The surface that the binder covers on its target, an ArsR family transcriptional regulator from Nitrososphaerota, is largely helical, with further contributions from strand residues, loops and the C-terminal tail. It mixes basic and acidic side chains with aromatic and aliphatic ones. The binder is an antibody Fv, and residues are numbered sequentially along each chain. All structures and outcomes described here come from computational prediction, and binding has not been measured.

Target sequence: MDWPILTIVVVRDRLKQAILVAVADKEMMKIIECATVHPKSVISIIKETGISHSTAYRKIKWMLEEGLLFTEKIEITPDGKKFSLFKSTLKSIEIKYHEGKMTVQVEYNVNVLERTAERLFSLGPD

Starting design: VH: QVQLVQSGAEVKKPGASVKVSCKASGYTFTSRTINWVRQAPGQGLEWMGWIDPEFDESDYAQKVQGRVTMTADTSTSTAYMDLRSLRSDDTAVYYCARDGFGPEESGMDVWGQGTTVTVSS VL: DIVMTQTPLSLSVTPGQPASISCKSSQSLVDDDVTGSFYWYLQKPGQPPQLLIYEISNRFSGVPDRFSGSGSGTDFTLKISRVEAEDVGIYYCMQETSDSSTFGQGTKVEIK

Predicted structure:
């Protein structure tokens, strides 16, 4: 007996619209797929997806602003240069059109509770 | 109104360096990359590279790799292009240009006025 | 680097007549592993370049509908259905891939 684990989070209007835009955009879907399992730098995303530099940066910035990507960590090269590693906010996306209604359901790729706790502890006295 | 305003003309000797500035206004500076494009007298356009002001990442055309550094200062909304070890064939007008906005618009939609750099002995 | 070759390099057109500019890339801009971008720019006399066409066929805001772009693979075309005096200048195609960006050598358009 295999019951699917359903992600029951129905998204708000802004994120819903961003998801609908992204799934209709082949390049944004490549970015999401590339960064779902492992966090990736912009350069790694460009190399793995084959998307042009300016297009990739423009879409990544928009996806960060709309909450489709998030910065999982920042790494520092031996020469001191910082670079961000990005990950898809969403592990899965389900779009249903049923009886005249469109709904978007997602499974988040982040631990919302864990990030909340980390923020609270980081605001303490240092 | 979106604007890119560049620094004034420069005259340099071979072996020197030049740093051209590009001050942005009328939009969120970190939201877009800045490209640098040059044009030698009577010649076509040559792409030199881009800088991402938000993440301080850049990439350069192979012809100028190793001699160019592109940076951005988010506190002044200003991009910079520093070209070192100048040669006479670096004489050109240097343009900055921002990339387009949003998921459906692309291309260099706003250009600076250009900065003339003359390299002569 | 991908070489973009424009033809013709110079074009003299009677006002109101059509014009066509070809741009060929040395390799395909789109395949299974590459999604490149393609643009047309116009540089009017004494001005910085301005964007005309992005993503092969989309007119940038304010560009008249007498301009149209088409193409795929390695072959791209800019058409001006009826050339006007304000269309004088040098037209550049440009490619952008994950590895590089390059312009064509330019096509000068003049009015007879």
């Amino acid at each position: 007996m295999d019951w699917p684990i359903l992600t029951i989070v129905v998204v708000r209007d802004r994120l819903k619209q961003a998801i609908l835009v992204a799934v209709a955009d082949k390049e944004m879907m490549k970015i999401i797929e590339c960064a779902t399992v492992h966090p990736k730098s912009v350069i790694s995303i460009i190399k793995e997806t084959g998307i042009s530099h300016s297009t990739a940066y423009r879409k990544i910035k928009w996806m960060l602003e709309e909450g489709l990507l998030f910065t999982e960590k920042i790494e520092i090269t031996p020469d001191g240069k910082k670079f961000s590693l990005f990950k898809s906010t969403l592990k899965s996306i389900e779009i249903k059109y049923h009886e005249g209604k469109m709904t978007v359901q997602v499974e988040y790729n982040v631990n919302v509770l864990e990030r909340t706790a980390e923020r609270l502890f980081s605001l303490g006295p240092d | 109104q979106v604007q890119l305003v560049q620094s004034g003309a420069e005259v340099k000797k071979p072996g020197a360096s030049v740093k051209v500035s590009c001050k942005a206004s009328g939009y969120t500076f970190t939201s877009r990359t800045i490209n640098w494009v040059r044009q030698a007298p009577g010649q076509g356009l040559e792409w030199m590279g881009w800088i991402d002001p938000e993440f301080d990442e850049s990439d350069y055309a192979q012809k100028v790799q190793g001699r160019v550094t592109m940076t951005a200062d988010t506190s002044t909304s200003t991009a910079y292009m520093d070209l070192r070890s100048l040669r006479s064939d670096d004489t050109a007008v240097y343009y900055c240009a921002r990339d387009g906005f949003g998921p459906e618009e692309s291309g260099m939609d706003v250009w600076g006025q250009g900065t003339t750099v003359t390299v002569s002995s | 680097d991908i070489v973009m070759t424009q033809t013709p390099l110079s074009l003299s057109v009677t006002p109101g007549q059509p014009a066509s500019i070809s741009c060929k890339s040395s390799q395909s801009l789109v395949d299974d592993d590459v999604t490149g971008s393609f643009y047309w720019y116009l540089q009017k006399p004494g001005q910085p370049p301005q964007l005309l066409i992005y993503e092969i066929s989309n007119r940038f805001s304010g560009v008249p509908d007498r301009f149209s772009g088409s193409g795929s693979g390695t072959d791209f075309t800019l058409k001006i259905s009826r050339v006007e005096a304000e269309d004088v200048g040098i037209y550049y195609c440009m490619q952008e891939t994950s590895d590089s960006s390059t312009f064509g050598q330019g096509t000068k358009v003049e009015i007879k």

Each variant in this ranked series is made from, and compared with, the baseline, meaning the best design up to that point.

## Variant 1: heavy F101->R

With heavy F101->R, in CDR-H3, the design is predicted to bind much more tightly. The starting design cannot be placed reliably on the target, whereas the variant has a pose in which heavy R101 forms a salt bridge with target E65. Arginine offers a long reach and a positive charge that phenylalanine lacks, and this pairing probably helps to anchor the loop. The change enters the baseline.

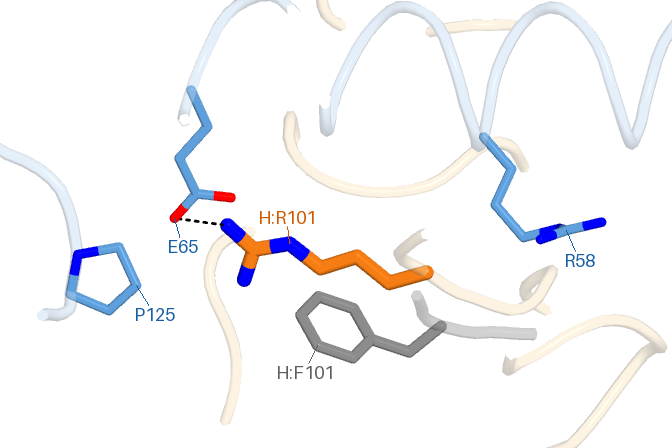
Heavy F101->R, with the old side chain in gray, the new one in orange, and target R58, E65 and P125 in blue. Each close-up shows one of several predicted models, with close polar atoms joined by dashes; the description keeps to bonds found in a majority of the models.

## Variant 2: heavy G100->Q

Heavy G100->Q is expected to give a far weaker binder. Both glycine and glutamine make only marginal contact with target R58, so the larger residue adds no evident interaction. CDR-H3 may need the small size or backbone freedom of glycine here, although the contacts do not establish this. The baseline keeps glycine.

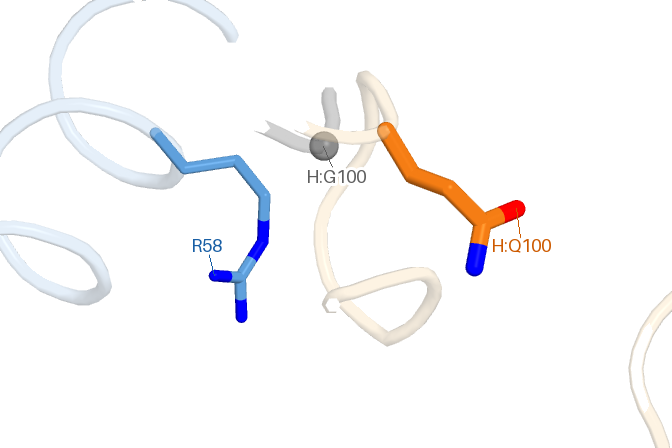
Heavy G100->Q beside target R58.

## Variant 3: light Y39->R

The CDR-L1 change light Y39->R is predicted to make the design bind worse, and it is not retained. Either side chain only grazes target S54. Elsewhere, heavy D59 comes to lie against target H53 and light D33 against target K30, without net benefit. The cost may lie within the antibody, where tyrosine could support the neighbouring loops better than a charged residue does.

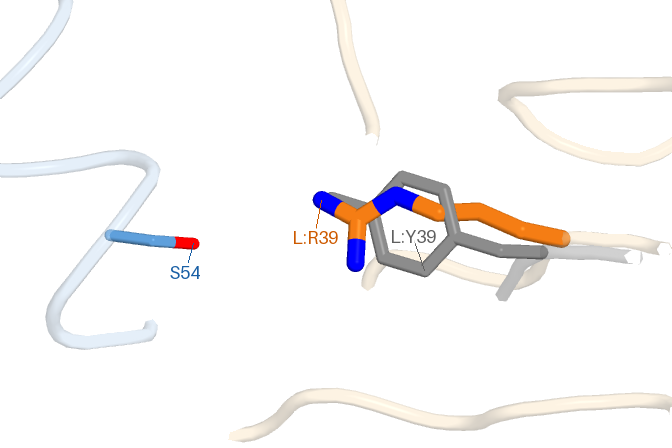
Light Y39->R, shown with target S54.

## Variant 4: heavy E54->L

A stronger binder is expected from heavy E54->L, in CDR-H2. The glutamate forms a salt bridge with target K61, and the leucine instead rests against the same lysine, while heavy P103 loses its packing with target M28. Lysine has a long hydrocarbon stem beneath its charge, and covering it may be worth more than an ion pair that must compete with water. Heavy L54 is carried forward with heavy R101.

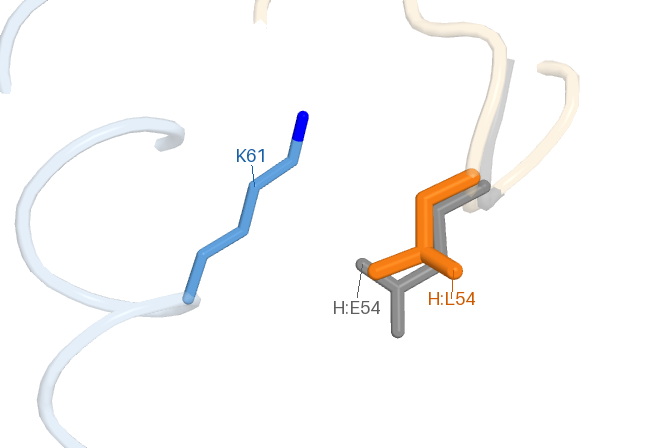
Heavy E54->L next to target K61.

## Variant 5: heavy R32->Y

The variant carrying heavy R32->Y, in CDR-H1, is predicted to bind much more weakly. Neither residue does more than brush target K61, and the differences appear in CDR-H3. Heavy D99 gains a hydrogen bond to target S54, and heavy P103 regains contact with target M28 but loses its backbone hydrogen bond to target R58. That bond, or the arginine's charge, may matter more than the gains. The baseline is unchanged.

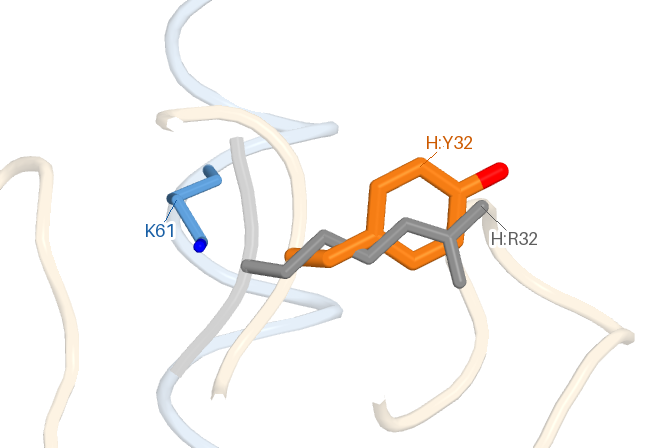
Heavy R32->Y, with target K61 alongside.

## Variant 6: heavy G102->K

Heavy G102->K yields a design predicted to bind far worse, so it is set aside. In the baseline, heavy G102 and P103 both make backbone hydrogen bonds to target R58. With lysine both bonds disappear, and the new residue scarcely meets that arginine. Glycine probably permits a CDR-H3 turn that presents the backbone to the target, and renewed packing of heavy P103 against target M28 does not make up the loss.

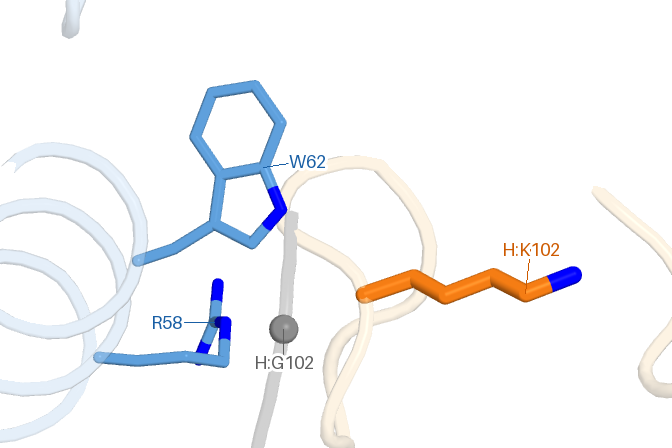
Heavy G102->K near target R58 and W62.

## Variant 7: heavy G100->W

With heavy G100->W, the antibody is expected to be a much weaker binder. Where glycine lies in faint contact with target R58, tryptophan leaves the complex without a dependable pose, so no new contacts can be interpreted. As with glutamine, the result suggests that this part of the loop accommodates a large side chain poorly. Glycine stays.

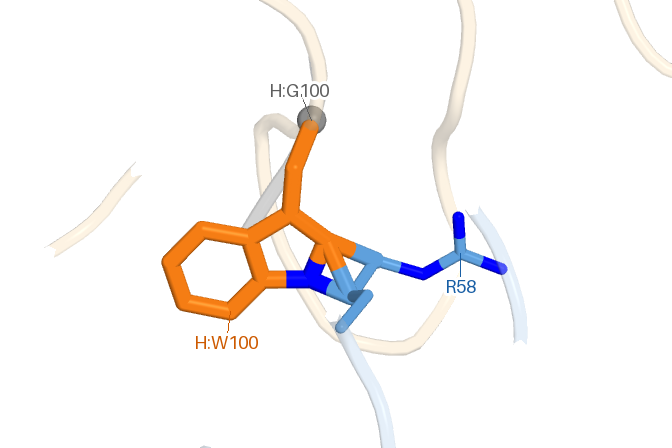
Heavy G100->W, drawn with target R58.

## Variant 8: heavy G100->Y

Heavy G100->Y is likewise predicted to make the design bind far more weakly, and it is dropped. The glancing contact with target R58 again gives way to an uncertain placement of the antibody. Since a flexible polar residue and both aromatic residues fare badly, the likeliest common cause is the loss of the space or backbone conformation that glycine allows.

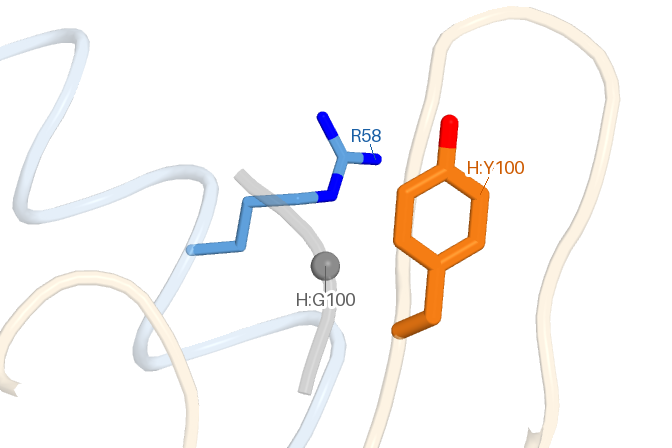
Heavy G100->Y and target R58.

## Variant 9: heavy R32->W

The design with heavy R32->W is predicted to bind worse than the baseline. Tryptophan, like arginine, hardly reaches target K61, and the contacts offer no explanation. The penalty is smaller than with tyrosine, so bulk alone is an unlikely cause. Both changes replace a flexible, positive side chain with an aromatic one, which may be their shared cost. Heavy R32 is kept.

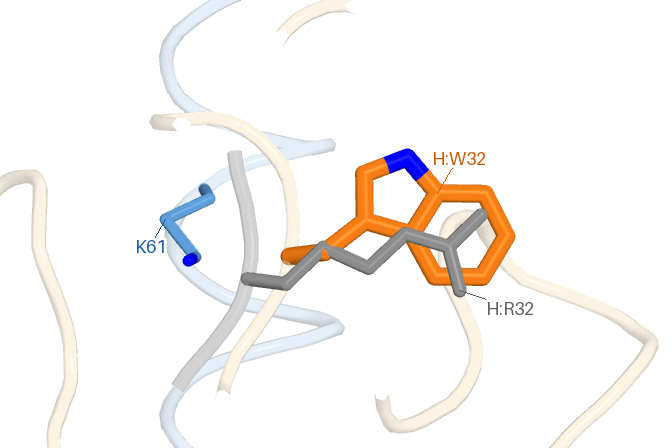
Heavy R32->W beside target K61.

## Variant 10: heavy D52->L

A much weaker binder is expected from heavy D52->L, in CDR-H2. The aspartate lies against target Y57 and forms a salt bridge with target K61, whereas leucine contacts target V42 and Y57 and gives up the ion pair. The surroundings also shift. The backbone hydrogen bond of heavy T30 moves from target K61 to Y57, heavy W50 leaves target Y57 for I46, heavy T33 meets target H53, and heavy F55 parts from target K61.

The aspartate thus appears to hold the lysine where several binder residues can use it, and it remains in the baseline. The contrast with heavy E54->L shows that acidic residues paired with the same lysine need not be equally replaceable.

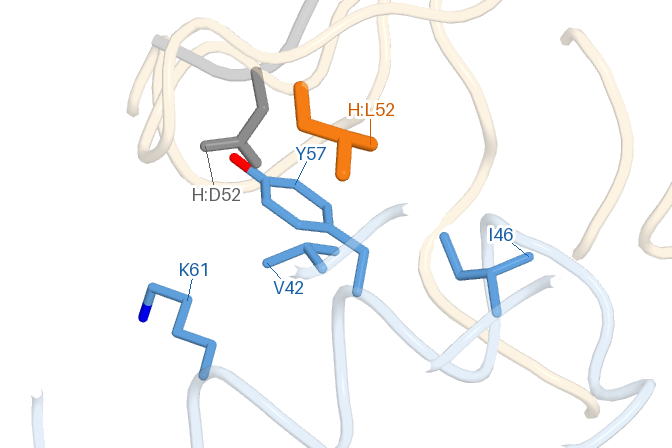
Heavy D52->L among target V42, I46, Y57 and K61.

## Variant 11: heavy E57->L

After heavy E57->L, also in CDR-H2, the design is predicted to bind more weakly. Glutamate both packs against target Y57 and hydrogen-bonds to it. Leucine extends the packing to target V42 and I43 but cannot make the bond. In addition, heavy F55 reaches target V42, and heavy D56 gains a salt bridge and a backbone hydrogen bond with target K81. The polar link to the tyrosine seems to outweigh these additions, and the change is not adopted.

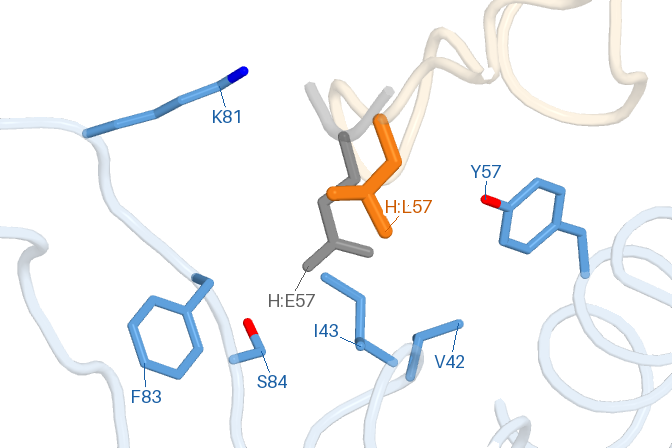
Heavy E57->L with target V42, I43, Y57, K81, F83 and S84.

## Variant 12: heavy S106->Y

Heavy S106->Y gives a variant predicted to bind far worse. The serine makes only slight contact with target R58, and with tyrosine no reliable pose emerges. A large ring may crowd CDR-H3 or alter its shape, though there are no trustworthy contacts to confirm this. The baseline retains serine.

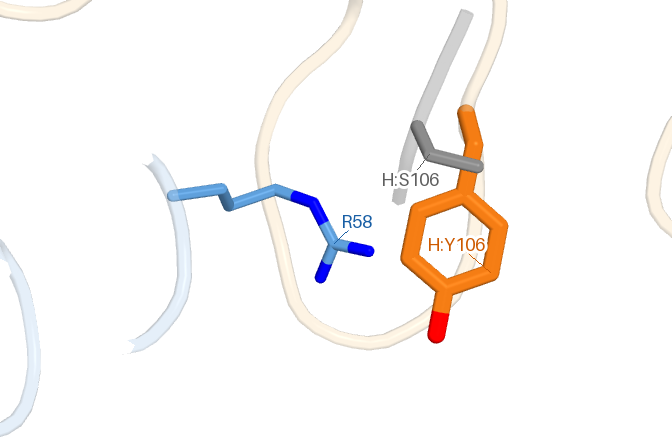
Heavy S106->Y near target R58.

## Variant 13: light D32->S

With light D32->S, in CDR-L1, the design is predicted to bind about as well as the baseline. Aspartate skims target K26 and K30, serine skims only the latter, and heavy W50 gains a hydrogen bond to target H53. The negative charge apparently contributes little despite the nearby lysines. The change is not carried forward.

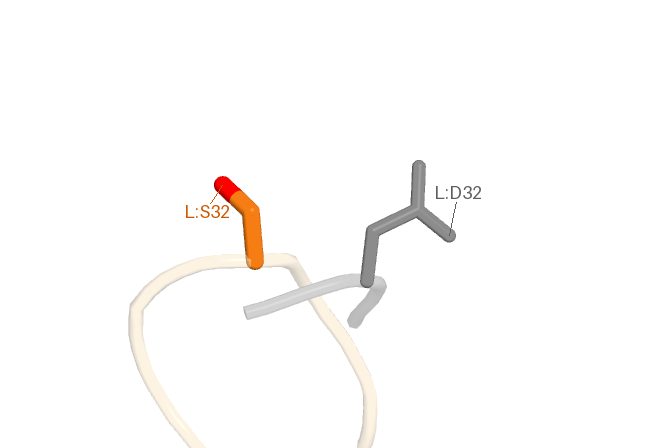
Light D32->S, with no target residue close enough to be drawn.

## Variant 14: heavy D99->N + E104->F

The paired CDR-H3 changes heavy D99->N + E104->F are expected to produce a stronger binder, and both join the baseline. Heavy N99, like the aspartate, is only loosely in touch with target H53 and S54. Heavy E104 has little contact with target R58, whereas heavy F104 settles against target V21 and M28, and heavy P103 recovers its packing with that methionine. An aromatic ring suits this nonpolar patch, but removing the charge at heavy position 99 could also help. Neither change is tested alone, so the credit cannot be divided.

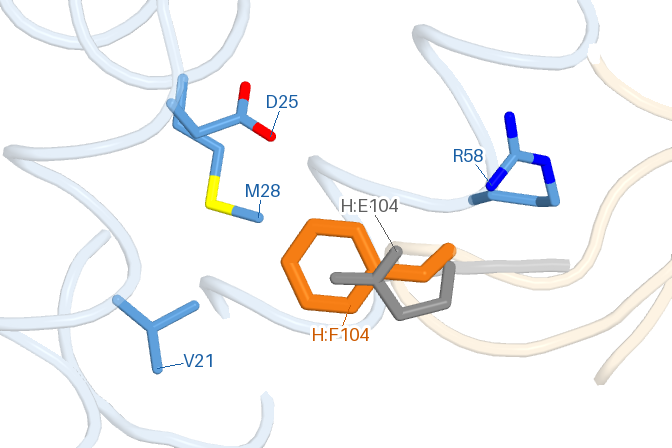
Heavy E104->F with target V21, D25, M28 and R58.

## The resulting interface

The best design combines heavy E54->L + D99->N + F101->R + E104->F. It is predicted to bind much more tightly than the starting design, and its interface is modelled with confidence.

Final design: VH: QVQLVQSGAEVKKPGASVKVSCKASGYTFTSRTINWVRQAPGQGLEWMGWIDPLFDESDYAQKVQGRVTMTADTSTSTAYMDLRSLRSDDTAVYYCARNGRGPFESGMDVWGQGTTVTVSS VL: DIVMTQTPLSLSVTPGQPASISCKSSQSLVDDDVTGSFYWYLQKPGQPPQLLIYEISNRFSGVPDRFSGSGSGTDFTLKISRVEAEDVGIYYCMQETSDSSTFGQGTKVEIK

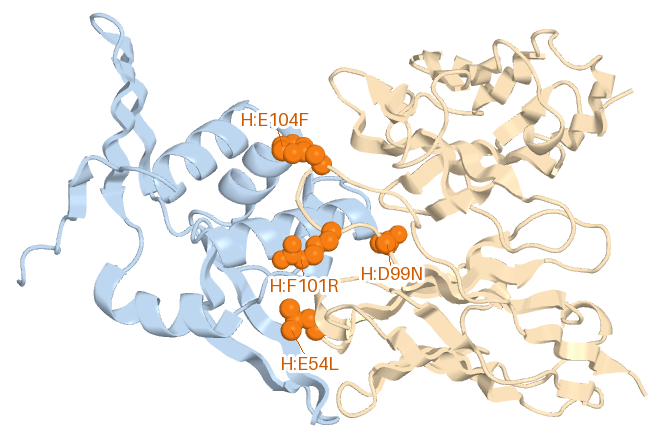
The whole final complex, with the target in pale blue, the binder in pale orange and the side chains that differ from the start as orange spheres.

The predictions favor a binder whose heavy chain engages the helical stretch bearing target Y57, R58, K61 and E65. In CDR-H3, they favor arginine at heavy 101 to pair with target E65, and glycine at heavy 102 so that its backbone and that of heavy P103 can bond to target R58. Heavy 100 is best left as glycine and heavy 106 as a small serine. Phenylalanine at heavy 104, covering target V21 and M28, is favored in combination with a neutral asparagine at heavy 99.

Around target K61 and Y57, the preferred chemistry is mixed: aspartate at heavy 52 for the salt bridge, leucine at heavy 54 for nonpolar packing, and glutamate at heavy 57 for the hydrogen bond. The rings of heavy W50 and F55 add packing, although no variant tests them. Arginine is preferred at heavy 32, which in the final model pairs with target D126. The light chain plays a smaller part, with light T35, E96 and S98 meeting target E27, S54 and G50, respectively.

The predictions disfavor large side chains at heavy 100, 102 and 106, aromatic residues at heavy 32, arginine at light 39, and leucine in place of the acidic residues at heavy 52 and 57, even where it brings additional packing.